Designing a helical minibinder against a Lactobacillus UPF0109 protein

An aromatic phenylalanine side chain marked one end of the binding site on the target, a UPF0109 protein from an unclassified Lactobacillus. The rest of this mostly helical surface mixed aliphatic residues with a few polar and charged ones. All structures and binding effects described here were predicted by computation, and none was measured.

Target sequence, possibly one domain of the protein: MNDDLNKMVRTLIAPLVAYEDKLDIEIDDQPDVIQFIIHSAPSDVGRLIGRNGSVAENIQQIIRAFGHLGLKKVQVSVIGNND

Starting binder, 94 residues: SLEKARELKELVDEIFKFIENKDLSGEDVYNLLSALADILFATLRKAKGGAKEIIKELIKELIKVAKKAADNTASDKVKKKMKDLIEDVKKRLQ

This is the structural model for those sequences.
């Protein structure tokens, strides 16, 4: 289940980043909320968040609807990691 | 890259089938298509060569799915939102 969600998120965002090899998706799956923590090169953070957070919000909506998560809340955060 | 665009195409095609085959509310279909459209245009801005053509084709397919969804919803509110989405996507694609 979470392996399928990890692949889905990676497939959605990999075309958006310059440094795919720095991309890592951490899933923190709790009873009432599932959090996706996207680790990326610092230069890719803006692309993954988008203007006013719109890209990150769109990723959240796709995960929620397609991932069959029901009433569980989906949160997406982006962290830039140095080399 | 072209390979990543092909992987994205496979996922988006699965999402389109999901929309057509599941009992989603018209509002949920609209939200999903709106989110997909924004992601696809963000990807299109960065895409090159064959990858760009793949993303453009996916956006055209999204228009077709949205038109079917608009025809299938009983809600005048959702129908209007879907038609507005279609027009916005067509304008952005030009």

Helix 1 of the binder ran from Lys4, paired with the target's Glu20, through Leu8 and Leu11 to Ile15 and Phe18 beside the target's Phe66. Helix 2 covered the target's Ala65, Ile62 and Asn58 and reached its Arg47. All edits were to the binder, and each round was compared with the running best, initially this design.

Round 1 tried L36Q, which was predicted to be strongly deleterious. Leu36, on binder helix 2, had rested against the target's Ile62, and with glutamine no reliable complex was obtained. A polar amide was probably a poor partner for that hydrocarbon surface.

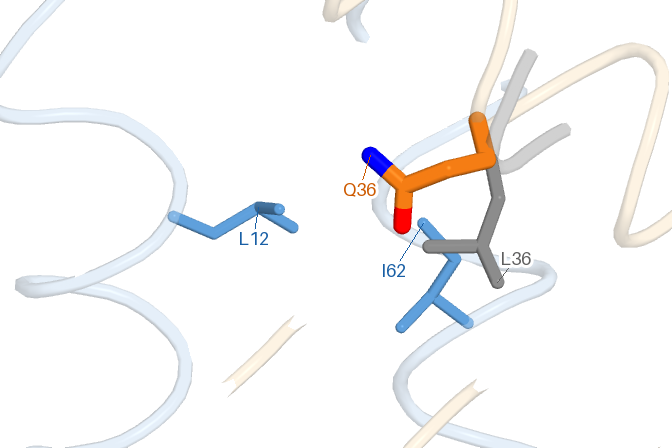
L36Q near the target's Leu12 and Ile62, with the old side chain gray, the new one orange and target residues blue. Throughout, dashed lines are the polar contacts of just the one model drawn; the text goes by what most predictions agree on, which may be fewer bonds.

In round 2, L11Y/I39L/A42T ranked lower. Tyr11 kept the target's Met8 and Thr11 but exchanged Leu12 and Phe66 for Lys7. Leu39 left the target's Asn58 and Ile59 for Leu12, while Thr42 made fuller contact with its Leu16. The binder's Leu36 contact and Asp38 hydrogen bond also disappeared, suggesting a broad disturbance that could not be assigned to one edit.

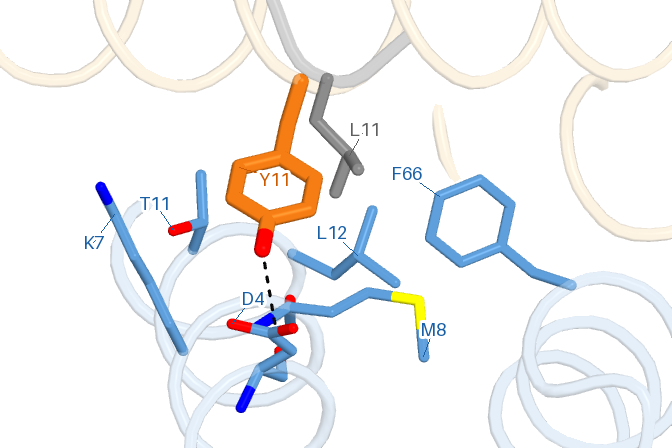
L11Y among the target's Met8, Thr11, Leu12 and Phe66.

E14D/I39E, in round 3, was predicted to be deleterious. Binder position 14 only grazed the target's Phe66 with either acid. Glu39 gave up the target's Asn58 and Ile59 for Leu12, putting a charge against a nonpolar side chain. That seemed the likelier cost, although it was not tested alone.

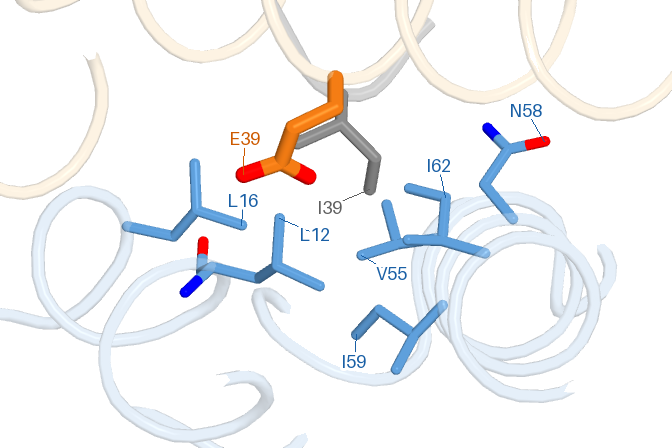
I39E with the target's Leu12, Asn58, Ile59 and Ile62.

Round 4 brought K4E/E7S/D38T, which ranked lower. Glu4 reached the target's Ala14 and Pro15 but replaced the salt bridge to Glu20 with like charges in close proximity. Ser7 remained peripheral, Thr38 touched the target's Asn58 without the former hydrogen bond, and the binder's Phe18 lost the target's Ala65. Either lost polar interaction could have contributed.

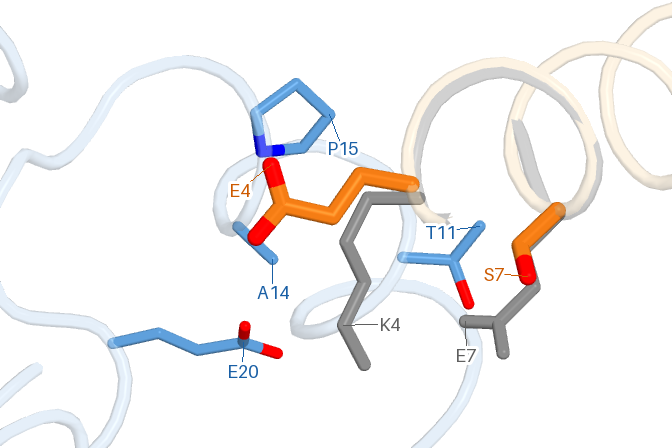
K4E and E7S beside the target's Thr11, Ala14, Pro15 and Glu20.

The prediction for I15Y, in round 5, was strongly deleterious. Ile15 on binder helix 1 had leaned on the target's Phe66, whereas the tyrosine variant could not be placed with confidence. Its long, rigid side chain may have needed more room than was available.

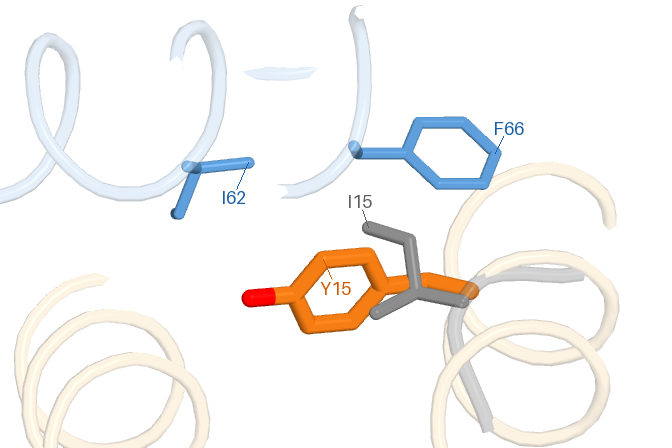
I15Y, laid onto the earlier design's pose, near the target's Ile62 and Phe66.

Round 6 tested L11F, and it ranked lower. Phenylalanine met the same target residues as leucine, namely Met8, Thr11, Leu12 and Phe66, while the binder's Phe18 lost the target's Ala65. The contacts explained little, though the bulkier ring may have shifted helix 1.

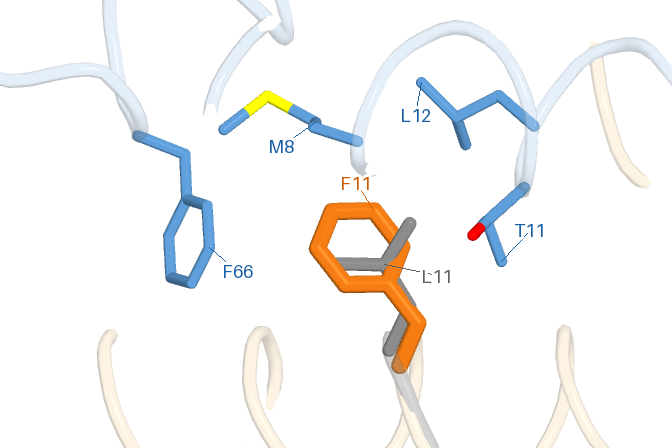
L11F against the target's Met8, Thr11, Leu12 and Phe66.

E7D/K46R, in round 7, was predicted to be beneficial and became the running best. Asp7 skimmed the target's Thr11 as glutamate had. Arg46, on helix 2, kept lysine's contacts with the target's Leu16 and Arg47, including the nearby like charge. The binder's Leu36 even lost the target's Ile62, so the contacts did not account for the gain.

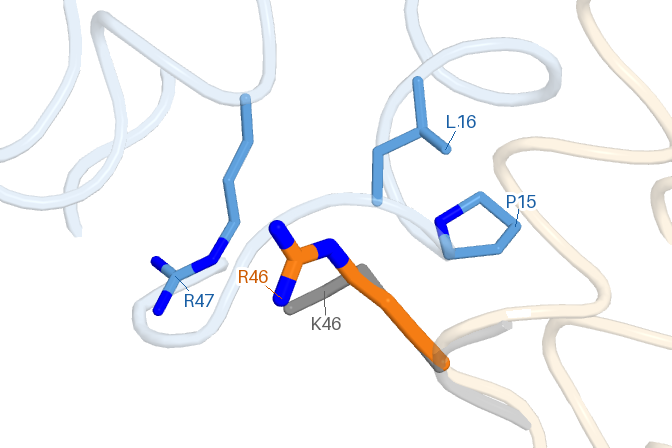
K46R beside the target's Pro15, Leu16 and Arg47.

In round 8, I15H ranked higher and was carried forward. Histidine preserved the contact with the target's Phe66 and added a hydrogen bond to its backbone. The binder's Phe18 let go of the target's Ala65 and Phe66, but on helix 2, Leu32 gained Phe66, and Leu36 and Ile39 gained Ile62. Histidine's ring is smaller than tyrosine's and holds its polar atoms closer to the main chain, which plausibly let it both fit and bond.

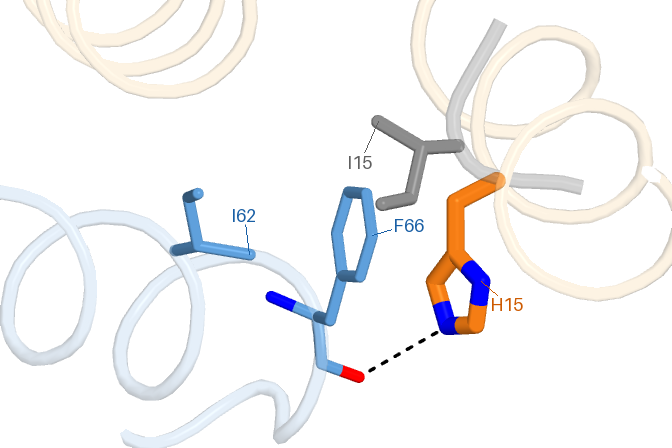
I15H near the target's Ile62 and Phe66.

Round 9 combined L11V/H15K, a pair predicted to be strongly deleterious. The shorter Val11 lost the target's Met8 and Phe66, retaining only Thr11. Lys15 touched both but made no backbone hydrogen bond. The binder's Phe18 returned to the target's Phe66, while Ala35 and Ile39 lost its Gln61 and Ile62, respectively. Reduced packing and the missing bond may both have mattered.

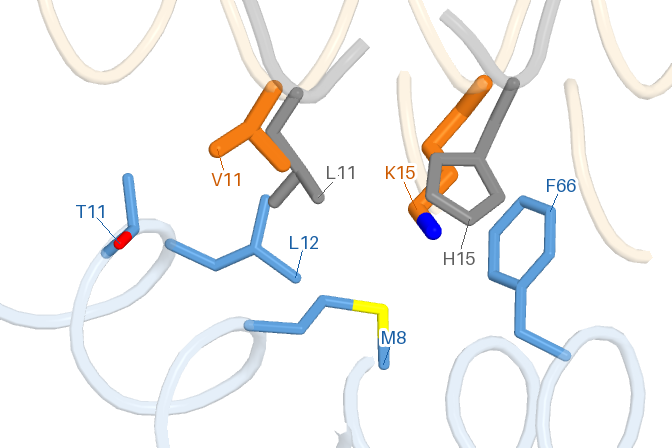
L11V and H15K with the target's Met8, Thr11, Leu12 and Phe66.

K81Q, in round 10, was predicted to be neutral and was not kept. This position on binder helix 4 made no lasting contact with the target before or after, consistent with its charge mattering little.

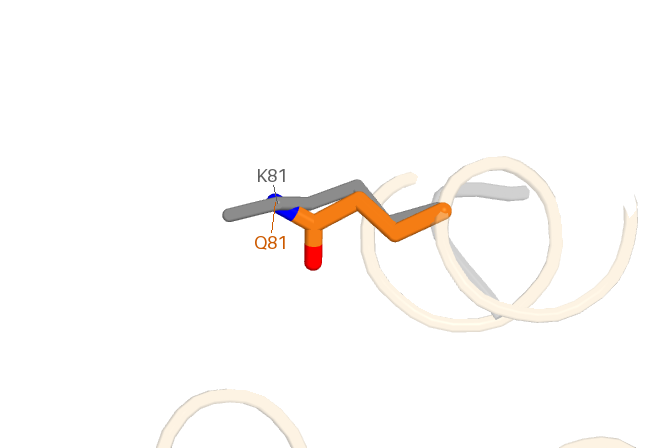
K81Q, with no target residue close enough to be drawn.

With E3R/L24I/A35S, round 11 ranked higher and supplied the new running best. Arg3 formed a salt bridge with the target's Glu20, where Glu3 had made no persistent contact. The binder's Lys4 gave up its own bridge, settling against the target's Ala14 and Pro15 and hydrogen bonding to the Ala14 backbone. Ser35 lost the target's Gln61 but kept Asn58 and Ile62, adding a hydrogen bond to Asn58. Ile24, in a binder loop, stayed outside the interface. The new polar interactions offered a reasonable explanation, but no edit was isolated.

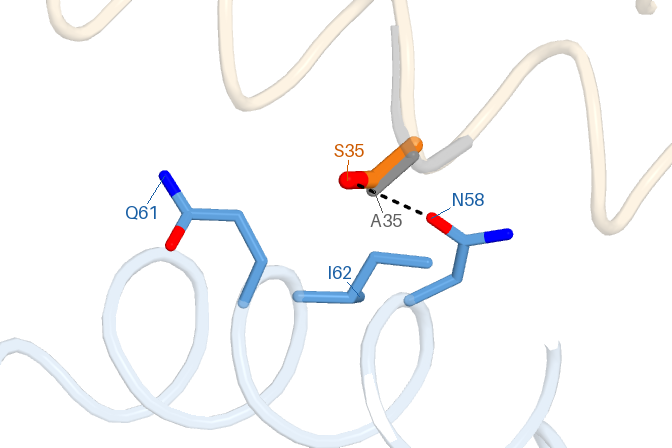
A35S beside the target's Asn58, Gln61 and Ile62.

Round 12, D7R/D38N, ranked about level, leaving the running best unchanged. Arg7 only brushed the target's Thr11, as aspartate had. Asn38 sat more fully against the target's Asn58, while the binder's Arg3 lost its salt bridge. These effects may have cancelled, or both may have been small.

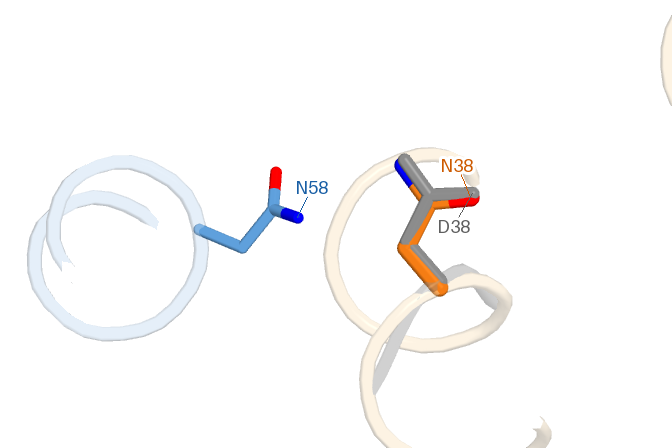
D38N next to the target's Asn58.

L32V, in round 13, was predicted to be strongly deleterious. Leu32 on binder helix 2 had spanned the target's Ile62, Ala65 and Phe66, and valine no longer reached Ile62. The binder's Phe18 and Ile19 picked up the target's Phe66, but Leu11 lost it and His15 lost its hydrogen bond. Shortening one side chain apparently rearranged the whole cluster around that ring.

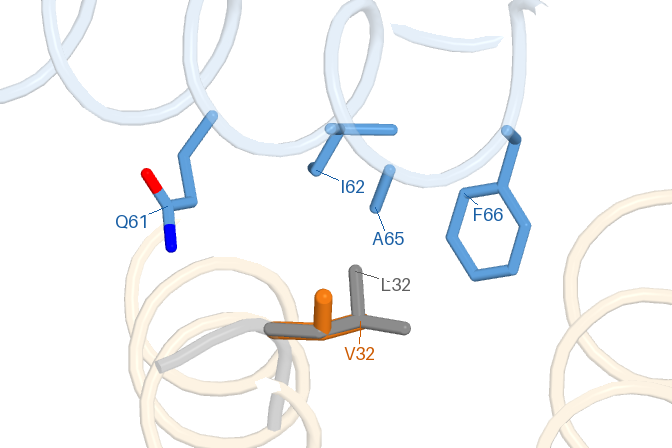
L32V with the target's Gln61, Ile62, Ala65 and Phe66.

In round 14, S1M/D7R ranked lower. Met1, at the binder's N-terminus, made a new contact with the target's Pro15. Arg7 lightly touched the target's Glu20 as well as Thr11, and the binder's Arg3 again lost its bridge. The arginines may have competed, but the same loss had been tolerated in round 12, so it was an incomplete explanation.

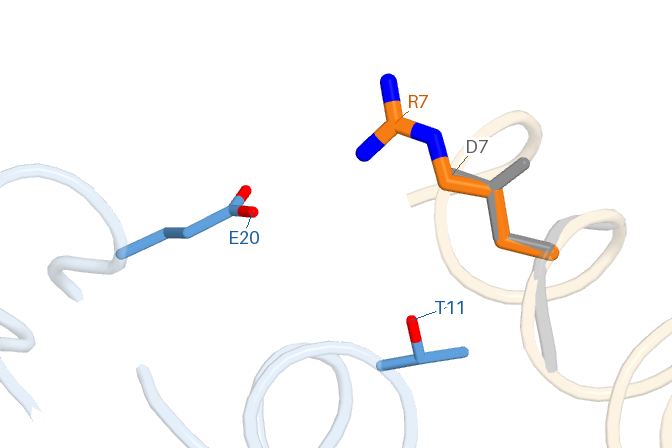
D7R near the target's Thr11 and Glu20.

Round 15 tried S1M/E27Q/A42L, which was predicted to be neutral and was set aside. Met1 again met the target's Pro15, which the binder's Leu8 now lost. Position 27 stayed clear of the target, and Leu42 reached its Val55, where alanine had only grazed Leu16. The binder's Ile39 gained the target's Leu16, and Arg46 hydrogen bonded to the Pro15 backbone. Additional contacts thus brought no predicted advantage.

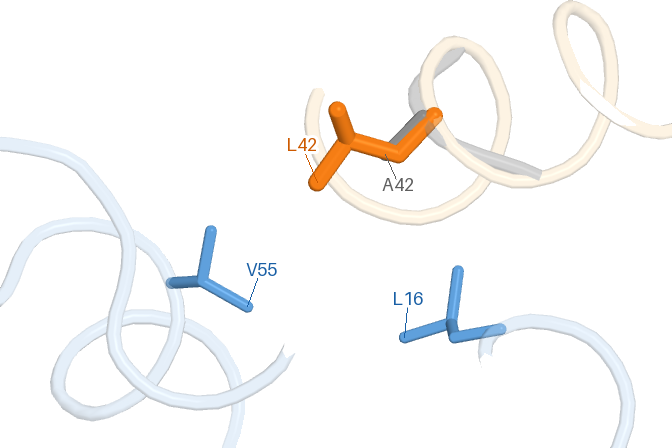
A42L between the target's Leu16 and Val55.

K4Y/F18Y, in round 16, ranked lower. Tyr4 retained the target's Ala14, Pro15 and Glu20 as neighbors but lost lysine's backbone hydrogen bond, and the binder's Arg3 lost its salt bridge. Tyr18 touched the target's His68 just as phenylalanine had. The visible losses pointed toward position 4, without clearing the other edit.

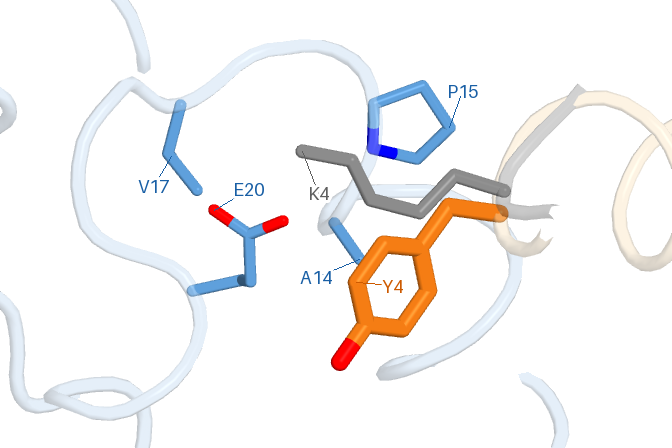
K4Y among the target's Ala14, Pro15, Val17 and Glu20.

The best design overall came from round 11 and carried E3R/E7D/I15H/L24I/A35S/K46R. It ranked far higher than the start and had a confidently predicted interface, in which Arg46 also hydrogen bonded to the backbone of the target's Leu16.

Final binder: SLRKARDLKELVDEHFKFIENKDISGEDVYNLLSSLADILFATLRRAKGGAKEIIKELIKELIKVAKKAADNTASDKVKKKMKDLIEDVKKRLQ

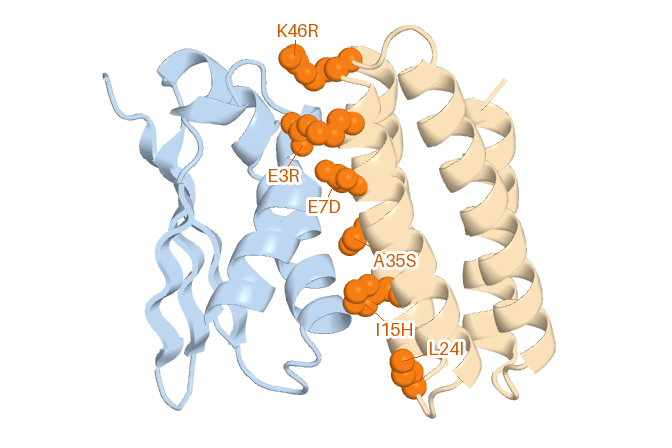
The whole final complex, with the target pale blue, the binder pale orange and side chains that differ from the start as orange spheres.

The predictions favored a closely fitted hydrophobic center over the target's Phe66 and Ile62, with leucine at binder positions 11, 32 and 36 and histidine at 15 bonding to the Phe66 backbone. The favored designs also kept isoleucine at 39, although it was never changed alone. Around this center, and on evidence from combined edits, they favored serine at 35 for the target's Asn58, arginine at 3 for its Glu20, lysine at 4 for its Ala14 backbone, and arginine at 46 beside its Leu16.

The clearest predicted liabilities were shortening Leu32, making position 36 polar, and placing tyrosine at 15 or phenylalanine at 11. More tentatively, the predictions disfavored valine at 11 with lysine at 15, an acid at 39, and replacing Lys4 with an acidic or aromatic residue.